# Antibody contacts with a RovC-like DNA binding domain

Target, T6SS transcription factor RovC-like DNA binding domain-containing protein: MPAELELDPDVDDQAPDGPDVTPYDEAHFVTYLRLLDAKADGAHWTEVARIVLHRDPDREEARTRRCFESHMVRAQWMTKRGYRRLLEQSVEQARRPRS

Starting antibody Fv: VH: QVQLVQSGAEVKKPGASVKVSCKASGYTFLYSQMHWVRQAPGQGLEWMGRIYPFIGNTKYAPRLQDRVTMTRDTSTSTVYMELSSLRSEDTAVYYCARLSHIPKGYWGQGTTVTVSS VL: DVVMTQSPLSLPVTLGQPASISCKSSQSLVRGSGYSYLNWFQQRPGQSPRRLIYEASKRDSGVPDRFSGSGSGTDFTLKISRVEAEDVGVYYCMQNKYSPSTFGQGTRLEIK

Co-folded model of the target and the binder:
Amino acid sequence: MPAELELDPDVDDQAPDGPDVTPYDEAHFVTYLRLLDAKADGAHWTEVARIVLHRDPDREEARTRRCFESHMVRAQWMTKRGYRRLLEQSVEQARRPRS
Amino acid sequence: QVQLVQSGAEVKKPGASVKVSCKASGYTFLYSQMHWVRQAPGQGLEWMGRIYPFIGNTKYAPRLQDRVTMTRDTSTSTVYMELSSLRSEDTAVYYCARLSHIPKGYWGQGTTVTVSS
Amino acid sequence: DVVMTQSPLSLPVTLGQPASISCKSSQSLVRGSGYSYLNWFQQRPGQSPRRLIYEASKRDSGVPDRFSGSGSGTDFTLKISRVEAEDVGVYYCMQNKYSPSTFGQGTRLEIK
Repeated sequence: MPAELELDPDVDDQAPDGPDVTPYDEAHFVTYLRLLDAKADGAHWTEVARIVLHRDPDREEARTRRCFESHMVRAQWMTKRGYRRLLEQSVEQARRPRS
Repeated sequence: QVQLVQSGAEVKKPGASVKVSCKASGYTFLYSQMHWVRQAPGQGLEWMGRIYPFIGNTKYAPRLQDRVTMTRDTSTSTVYMELSSLRSEDTAVYYCARLSHIPKGYWGQGTTVTVSS
Repeated sequence: DVVMTQSPLSLPVTLGQPASISCKSSQSLVRGSGYSYLNWFQQRPGQSPRRLIYEASKRDSGVPDRFSGSGSGTDFTLKISRVEAEDVGVYYCMQNKYSPSTFGQGTRLEIK
């Protein structure tokens, strides 16, 4: 890949909540890991939202809290069920006929 | 308490490979990126790459991409950095480091690799 | 690669006096209006580096408040309000917005 990729992508107001790993999830693996890392260390959600999600809880607290909570729930899902689902999706794709 | 404990010093000949380990403890290994940074004698810091232990994906500095491999063993909470086709200019102290963590970064103690004829 | 340029490279300072280290990036390190991907590290003689500052201005846990970071975009500054003997070492800025992450050349702080 010749072009530099941003290490810290923009986030939507809400994370996906479905049973499959999505392209959004794949683009946000680092975001999810950073949320989990901060949670394990007891960081306050407002600091985490400001730094990891690039949201301002002082200006839009309710919207920021929803963004944080949905992404945290998704991050937790990714470490348990989402990782397994990603492997299953890869096997399913490998079995498809070409053309 | 977070600890990053690296394997011991290595002496290698040009053309050989070296594999340095970094055992992590005191935090959830899967959640945090691990970076490798090296420092040649009397020189500054050079970023070599990083690994995400969760799925094992990596990103390497382009200057080293053809010679460096980073892996992990989730059962022992250990990351590895292997550098092949060693040259004298690869003589350096090699560090693993947890650089993306909020609110505190952590560095291993360093592993000296000496490449000499 | 993003080039990080520090000045000065050698900084002799009298104990108790302030010190200031500049770091300039060849590309902007700001995301939107606020977040800066700039870190400062200290390496004391014979030791591993230690992070002092992240996000351009936020002190790592346990870092004394005599250390402060400022700047945005491409120009960043690390300041020490009163230099103490334990501050001897080499200071590095690092950007982590673009891959590969890159460090400045280092600034060696010494006591006169």

Antibody residues carry the prefix VH or VL, and residues without one belong to the target. Numbering is sequential along each chain and follows no antibody scheme. All structures and binding outcomes here come from prediction, not measurement.

In the starting complex, CDR-H2 covers a hydrophobic helical patch formed by F29, V30, L33, T79 and Y83. CDR-H3 meets the acidic pair D37 and D41 and reaches I51. CDR-L1 spans I51, H54 and an acidic loop carrying D8 and D10.

## CDR-H1 and the light-chain loops

The first mutant, VH Q33→E, replaces a CDR-H1 glutamine that only grazes V30. With this mutation, the prediction is tighter binding. The glutamate forms a salt bridge with R34, and VH H101 now hydrogen-bonds to and rests against the same arginine. Charge pairing, with little change in size, probably explains the gain. The mutation is carried forward.

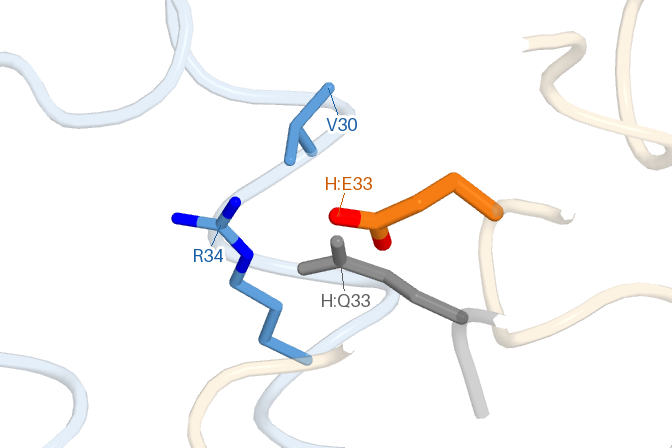
VH Q33→E beside V30 and R34, with the old side chain in gray, the new one in orange and target residues in blue. The close-ups each come from a single predicted structure, whose polar contacts are dashed; only those that persist from model to model count as bonds in the text.

VL K97→F alters a CDR-L3 lysine that has no persistent target contact at this stage. When it is put into the binder, predicted affinity falls. The phenylalanine lies against L5 and D8, but this contact may not repay the loss of a positive charge near an acidic loop.

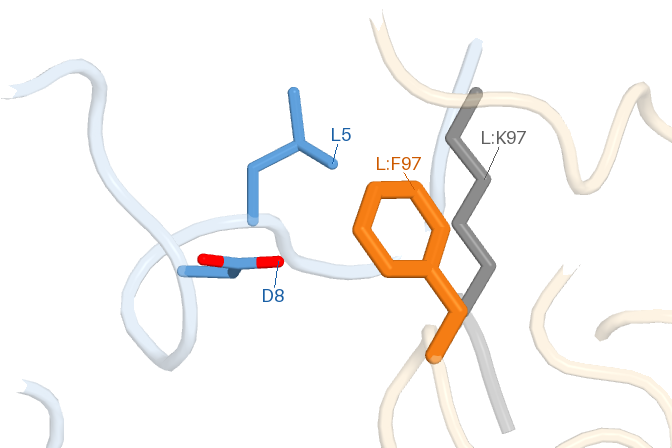
VL K97→F with target residues L5 and D8.

VL Y37→F removes the hydroxyl from a CDR-L1 tyrosine that touches and hydrogen-bonds to D8. This mutant's computed affinity sinks below that of the best design so far. The ring still meets D8, but the hydrogen bond is gone and the pose shifts, bringing VL V2, VL Q27 and VL Y98 to E4. These contacts apparently cannot replace a donor to the carboxylate.

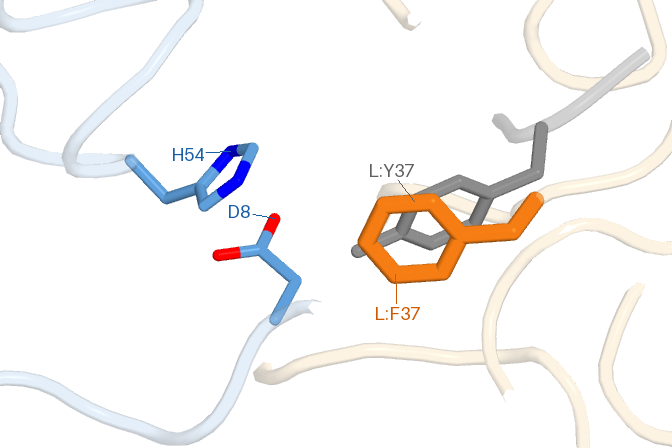
VL Y37→F shown with D8 and H54.

VL Y35→W enlarges a CDR-L1 ring that sits against I51 and H54. The model expects binding to fall. Tryptophan keeps H54 but loses I51, which suggests that the larger ring fits this surface less well.

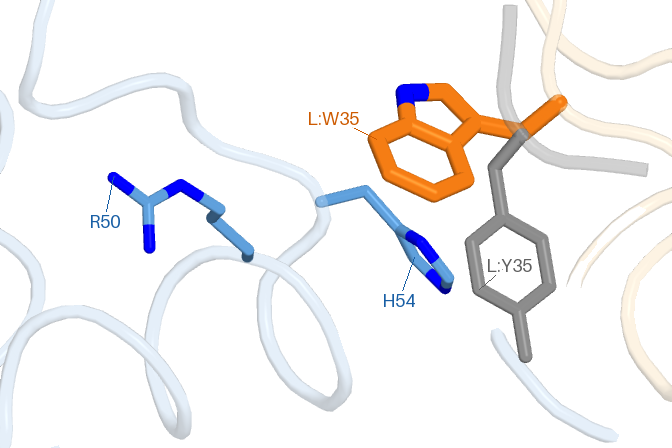
VL Y35→W near target R50 and H54, with the old binder superposed on the new pose.

## The heavy-chain loops and CDR-L1

VH S32→K lengthens a CDR-H1 serine that, in the best design so far, only brushes D37. The predicted result is a large setback. No reliable pose emerges, so new contacts cannot be assigned. Although lysine complements the nearby acids in charge, there may be too little room for it.

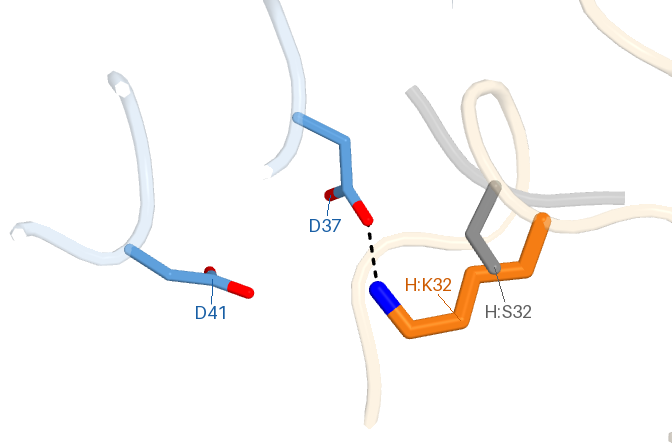
VH S32→K with D37 and D41.

The next mutant combines VH F54→N and VL R31→Q. The phenylalanine rests on L33 and Y83, while the arginine forms salt bridges with D8 and D10 and hydrogen bonds with H54 and the D8 backbone. Relative to the best design so far, the pair is predicted to make a far poorer binder. The complex cannot be placed with confidence. Losses of hydrophobic packing and charge pairing are both plausible causes, and this mutant cannot separate them.

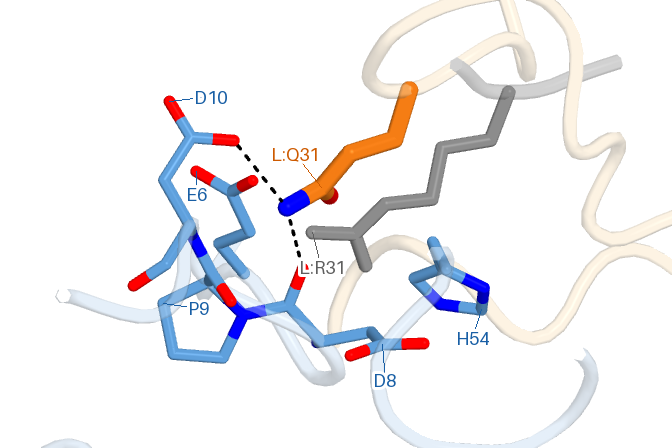
VL R31→Q with E6, D8, P9, D10 and H54.

VH R50→Y replaces a CDR-H2 arginine in marginal contact with L7. If we introduce it, we expect much looser binding. The tyrosine finds no lasting partner, VL Y35 loses I51, and VH K104 gains a salt bridge with D41. The arginine's faint contact does not explain so large an effect; its charge or its support of neighbouring loops may matter.

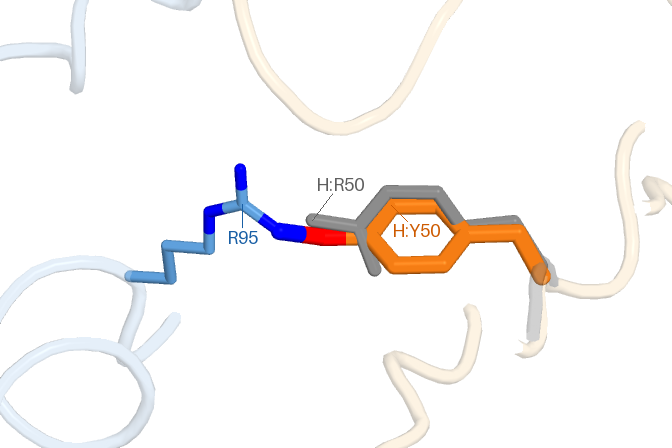
VH R50→Y and target R95, with the old binder superposed on the new pose.

VH H101→N changes the CDR-H3 histidine that lies against R34 and hydrogen-bonds to it. With asparagine in place, modelled affinity drops. The new residue leaves R34 and merely skims I51. A small amide probably lacks the reach and flat packing surface of the imidazole.

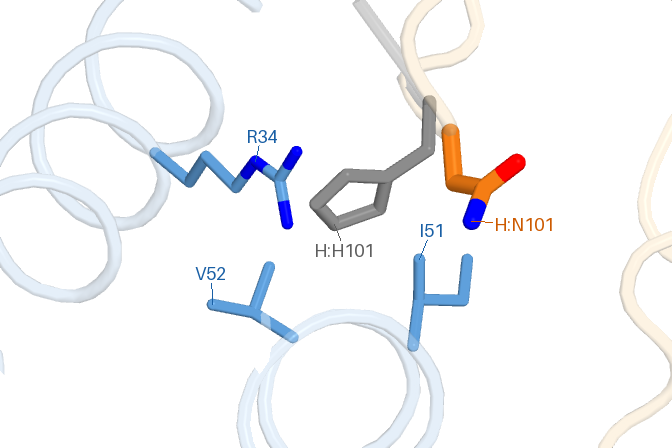
VH H101→N with R34, I51 and V52.

VH F54→L swaps the CDR-H2 ring on L33 and Y83 for a branched aliphatic side chain. Predicted affinity lands far below that of the best design so far. Leucine touches the same residues, and VL R31 gains a hydrogen bond to the P9 backbone, so the contacts alone do not account for the loss. The patch may need the breadth of an aromatic ring.

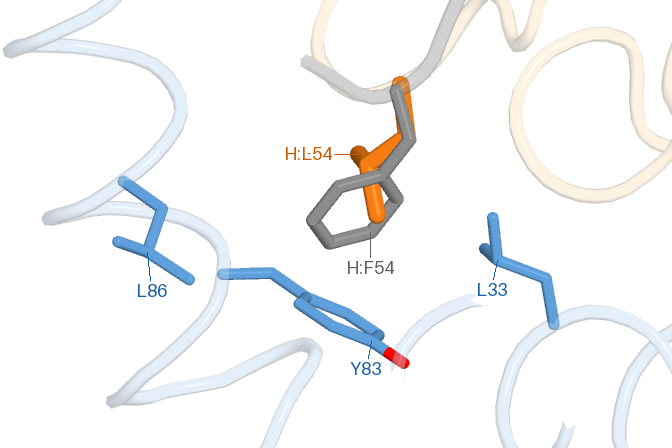
VH F54→L with L33, Y83 and L86.

## CDR-H3 and the light chain at the acidic surfaces

VH P103→R and VL S101→L are made together. The CDR-H3 proline lightly touches D41, and the CDR-L3 serine has no stable target contact. The computed outcome is an improvement. The arginine lies against D41 and forms a salt bridge with it, the leucine grazes E6, and VL S99 gains a backbone hydrogen bond with E4. The new charge pair is a plausible contributor, but neither mutation is tested alone. Both are carried forward.

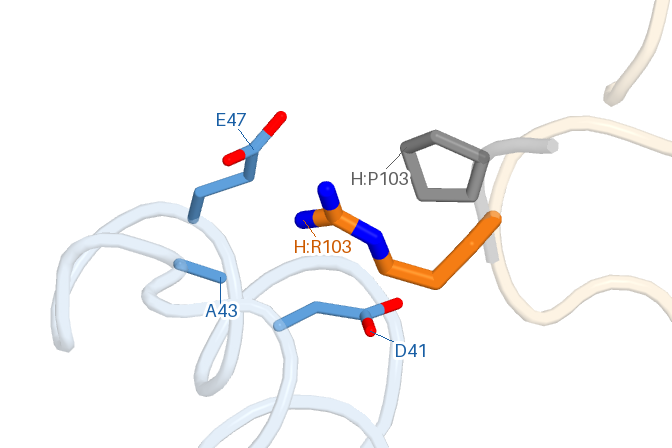
VH P103→R with D41, A43 and E47.

VL R31→S shortens the CDR-L1 arginine that engages D8, D10 and H54. Compared with the best design so far, the mutant is modelled as a poorer binder. Serine scarcely reaches D10, and the backbone bond between VL S99 and E4 disappears. It seems to lack both the length and the charge to hold the acidic loop.

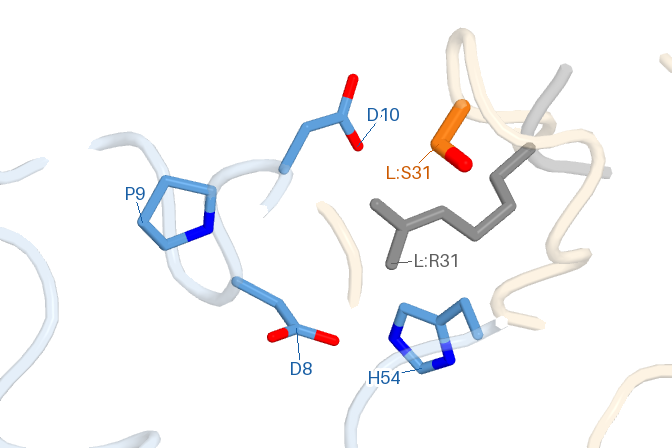
VL R31→S with D8, P9, D10 and H54.

VL R31→Y puts an aromatic ring in place of the same arginine, at D8, D10 and H54. Here the prediction is much looser binding. Tyrosine hydrogen-bonds to D10 and contacts H54, but the salt bridges and the VL S99 bond to E4 are lost. Neutral contacts appear to be no substitute for charge, and the ring's bulk may add a cost that serine avoids.

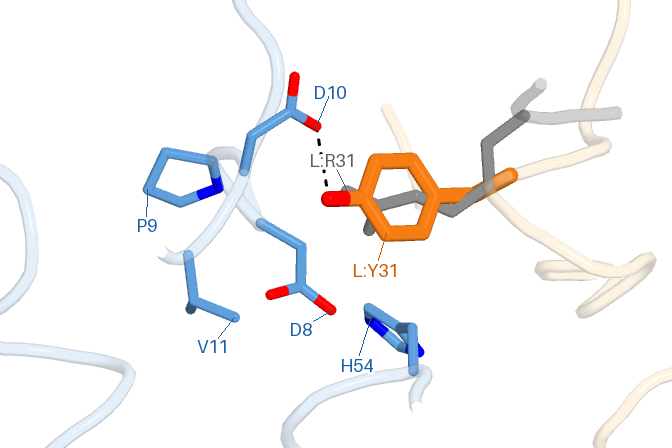
VL R31→Y with D8, P9, D10, V11 and H54.

## CDR-H1 and CDR-H3 around D37

VH Y27→F removes a hydroxyl from a CDR-H1 residue with no sustained target contact. When it enters the binder, predicted affinity rises. Phenylalanine makes no steady contact either, so the interface offers no direct explanation; an effect on the loop's own packing is possible. The mutation joins the best design so far.

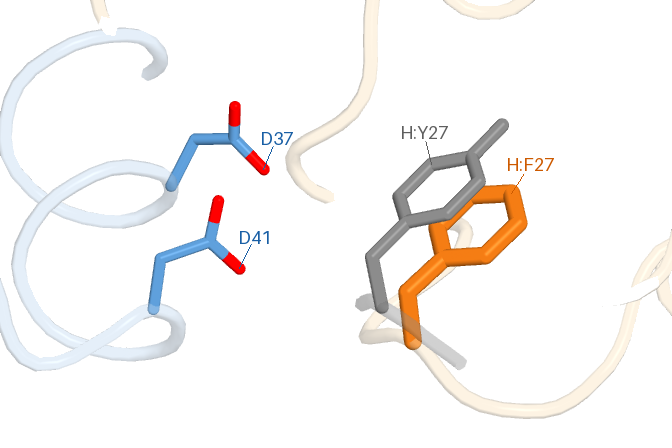
VH Y27→F shown with D37 and D41.

VH S100→R replaces a CDR-H3 serine at the edge of D37. This mutant's expected affinity stays about level with the best design so far. The arginine forms salt bridges with D37 and D41, and a close approach of like charges between VH E33 and E6 is relieved. VH R98 already pairs with these aspartates, so another cation may be redundant. The serine is retained.

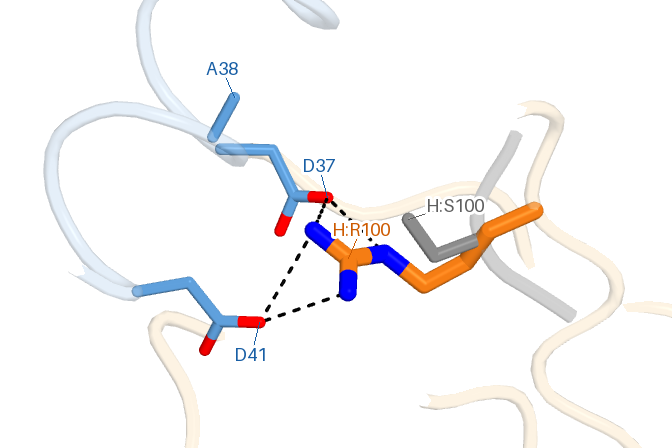
VH S100→R with D37, A38 and D41.

## CDR-L1, CDR-L3 and their heavy-chain neighbours

VL Y35→P removes the ring that covers I51 and H54. The model expects binding to weaken. Proline keeps only a glancing contact with H54. New packing appears elsewhere, including VL E55 on I51, but VH H101 loses its hydrogen bond to R34 and VH R50 loses the salt bridge it by now makes with E6. Together with the tryptophan mutant, this suggests that the position needs a ring shaped to span I51 and H54.

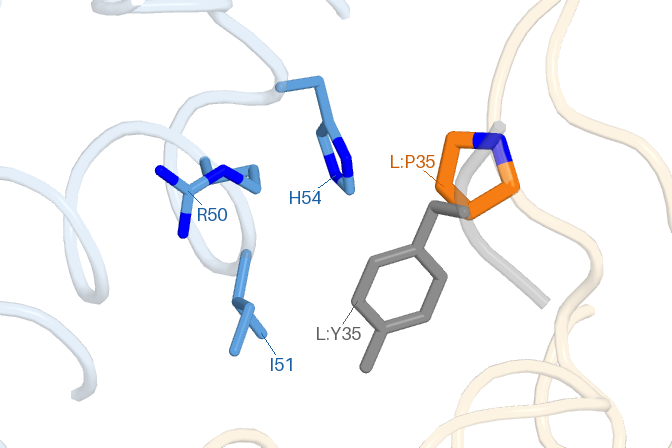
VL Y35→P with target R50, I51 and H54.

VL K97→A truncates a lysine that now lies against L5 and shares a backbone hydrogen bond with E6. The prediction amounts to a setback. Alanine holds neither contact, and the salt bridges from VH R50 to E6 and from VL R31 to D10 are lost. Since alanine could make the same backbone bond, the lysine side chain probably helps position the target loop.

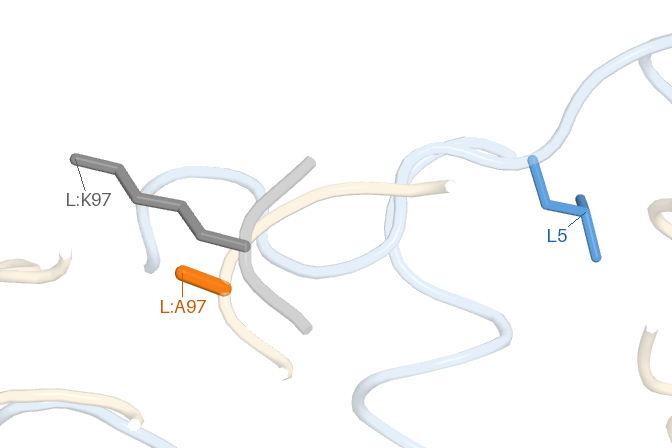
VL K97→A beside L5.

VH S32→Y places a large ring at the serine that lightly contacts D37. Relative to the best design so far, it gives a far poorer predicted binder. As with lysine, no dependable pose is found. That a charged and an aromatic residue fare alike points to size as the likely problem.

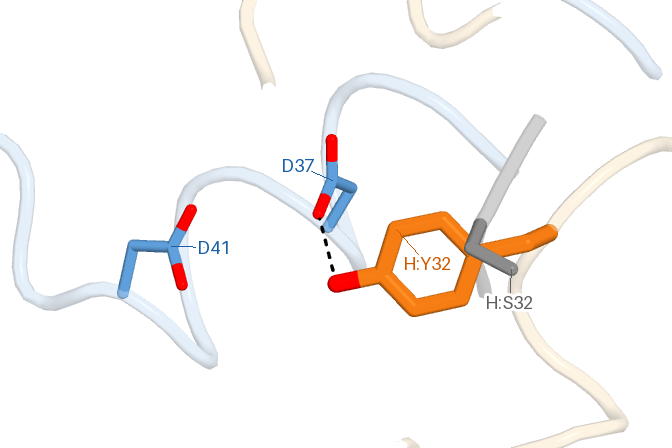
VH S32→Y with D37 and D41.

VH H101→T is paired with VL Y98→F. The histidine touches and hydrogen-bonds to R34, and the CDR-L3 tyrosine rests on A3 and L5. If we introduce both, we expect looser binding. Threonine gives up R34 and only brushes I51, while phenylalanine moves to E4 and E6. VL D1, VL V2 and VL Q27 pick up E4, but the salt bridges from VH R50 to E6 and VH K59 to E4 break. The loss of R34 echoes the asparagine mutant, although either mutation could contribute.

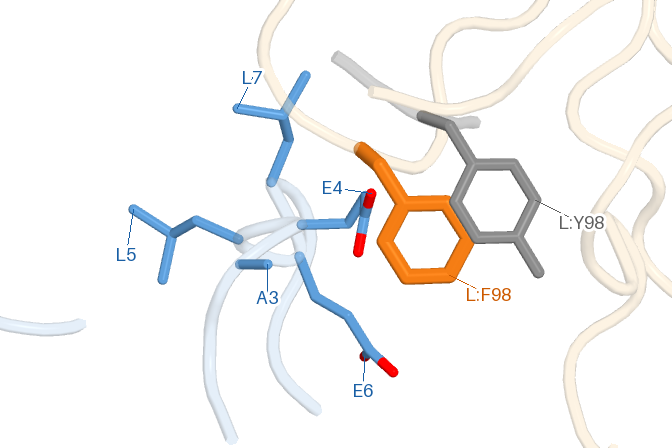
VL Y98→F with A3, E4, L5, E6 and L7.

## The whole interface

The best design overall carries VH Y27→F, VH Q33→E, VH P103→R and VL S101→L. It is predicted to bind far better than the starting Fv, and its interface is modelled with confidence.

Its sequence is: VH: QVQLVQSGAEVKKPGASVKVSCKASGFTFLYSEMHWVRQAPGQGLEWMGRIYPFIGNTKYAPRLQDRVTMTRDTSTSTVYMELSSLRSEDTAVYYCARLSHIRKGYWGQGTTVTVSS VL: DVVMTQSPLSLPVTLGQPASISCKSSQSLVRGSGYSYLNWFQQRPGQSPRRLIYEASKRDSGVPDRFSGSGSGTDFTLKISRVEAEDVGVYYCMQNKYSPLTFGQGTRLEIK

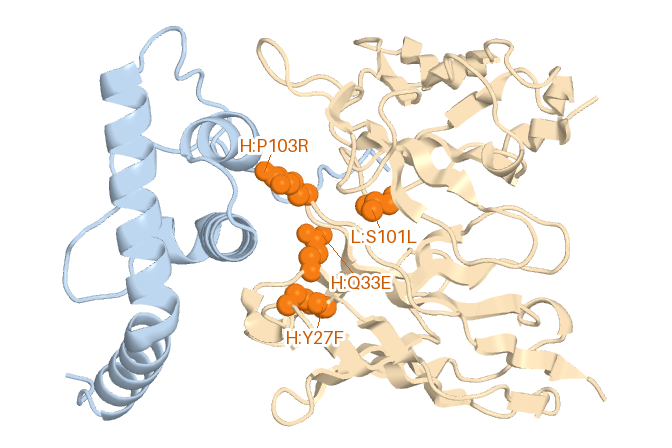
The final complex, with the target in pale blue, the binder in pale orange and side chains that differ from the start as orange spheres.

The predictions favor a binder that matches this largely acidic site with well-placed positive charges. These include arginine at VL 31 for D8 and D10, arginine at VH 50 near E6, and lysine at VL 97 along the same loop. VH R98 serves D37 and D41. Arginine at VH 103 is favored in combination with leucine at VL 101, whereas a further arginine at VH 100 brings no evident benefit. The basic R34 is best met by glutamate at VH 33 and histidine at VH 101.

On the hydrophobic surfaces, the preference is for particular rings: phenylalanine at VH 54 against L33 and Y83, and tyrosine at VL 35 across I51 and H54. The tyrosine hydroxyl is favored at VL 37, where it bonds to D8, while phenylalanine does better at VH 27, outside the contact surface. The predictions argue against bulky residues at VH 32, neutral replacements for the cations facing the acidic loop, and reshaping the rings at VH 54 and VL 35, even when a substitute keeps contacts or adds new ones.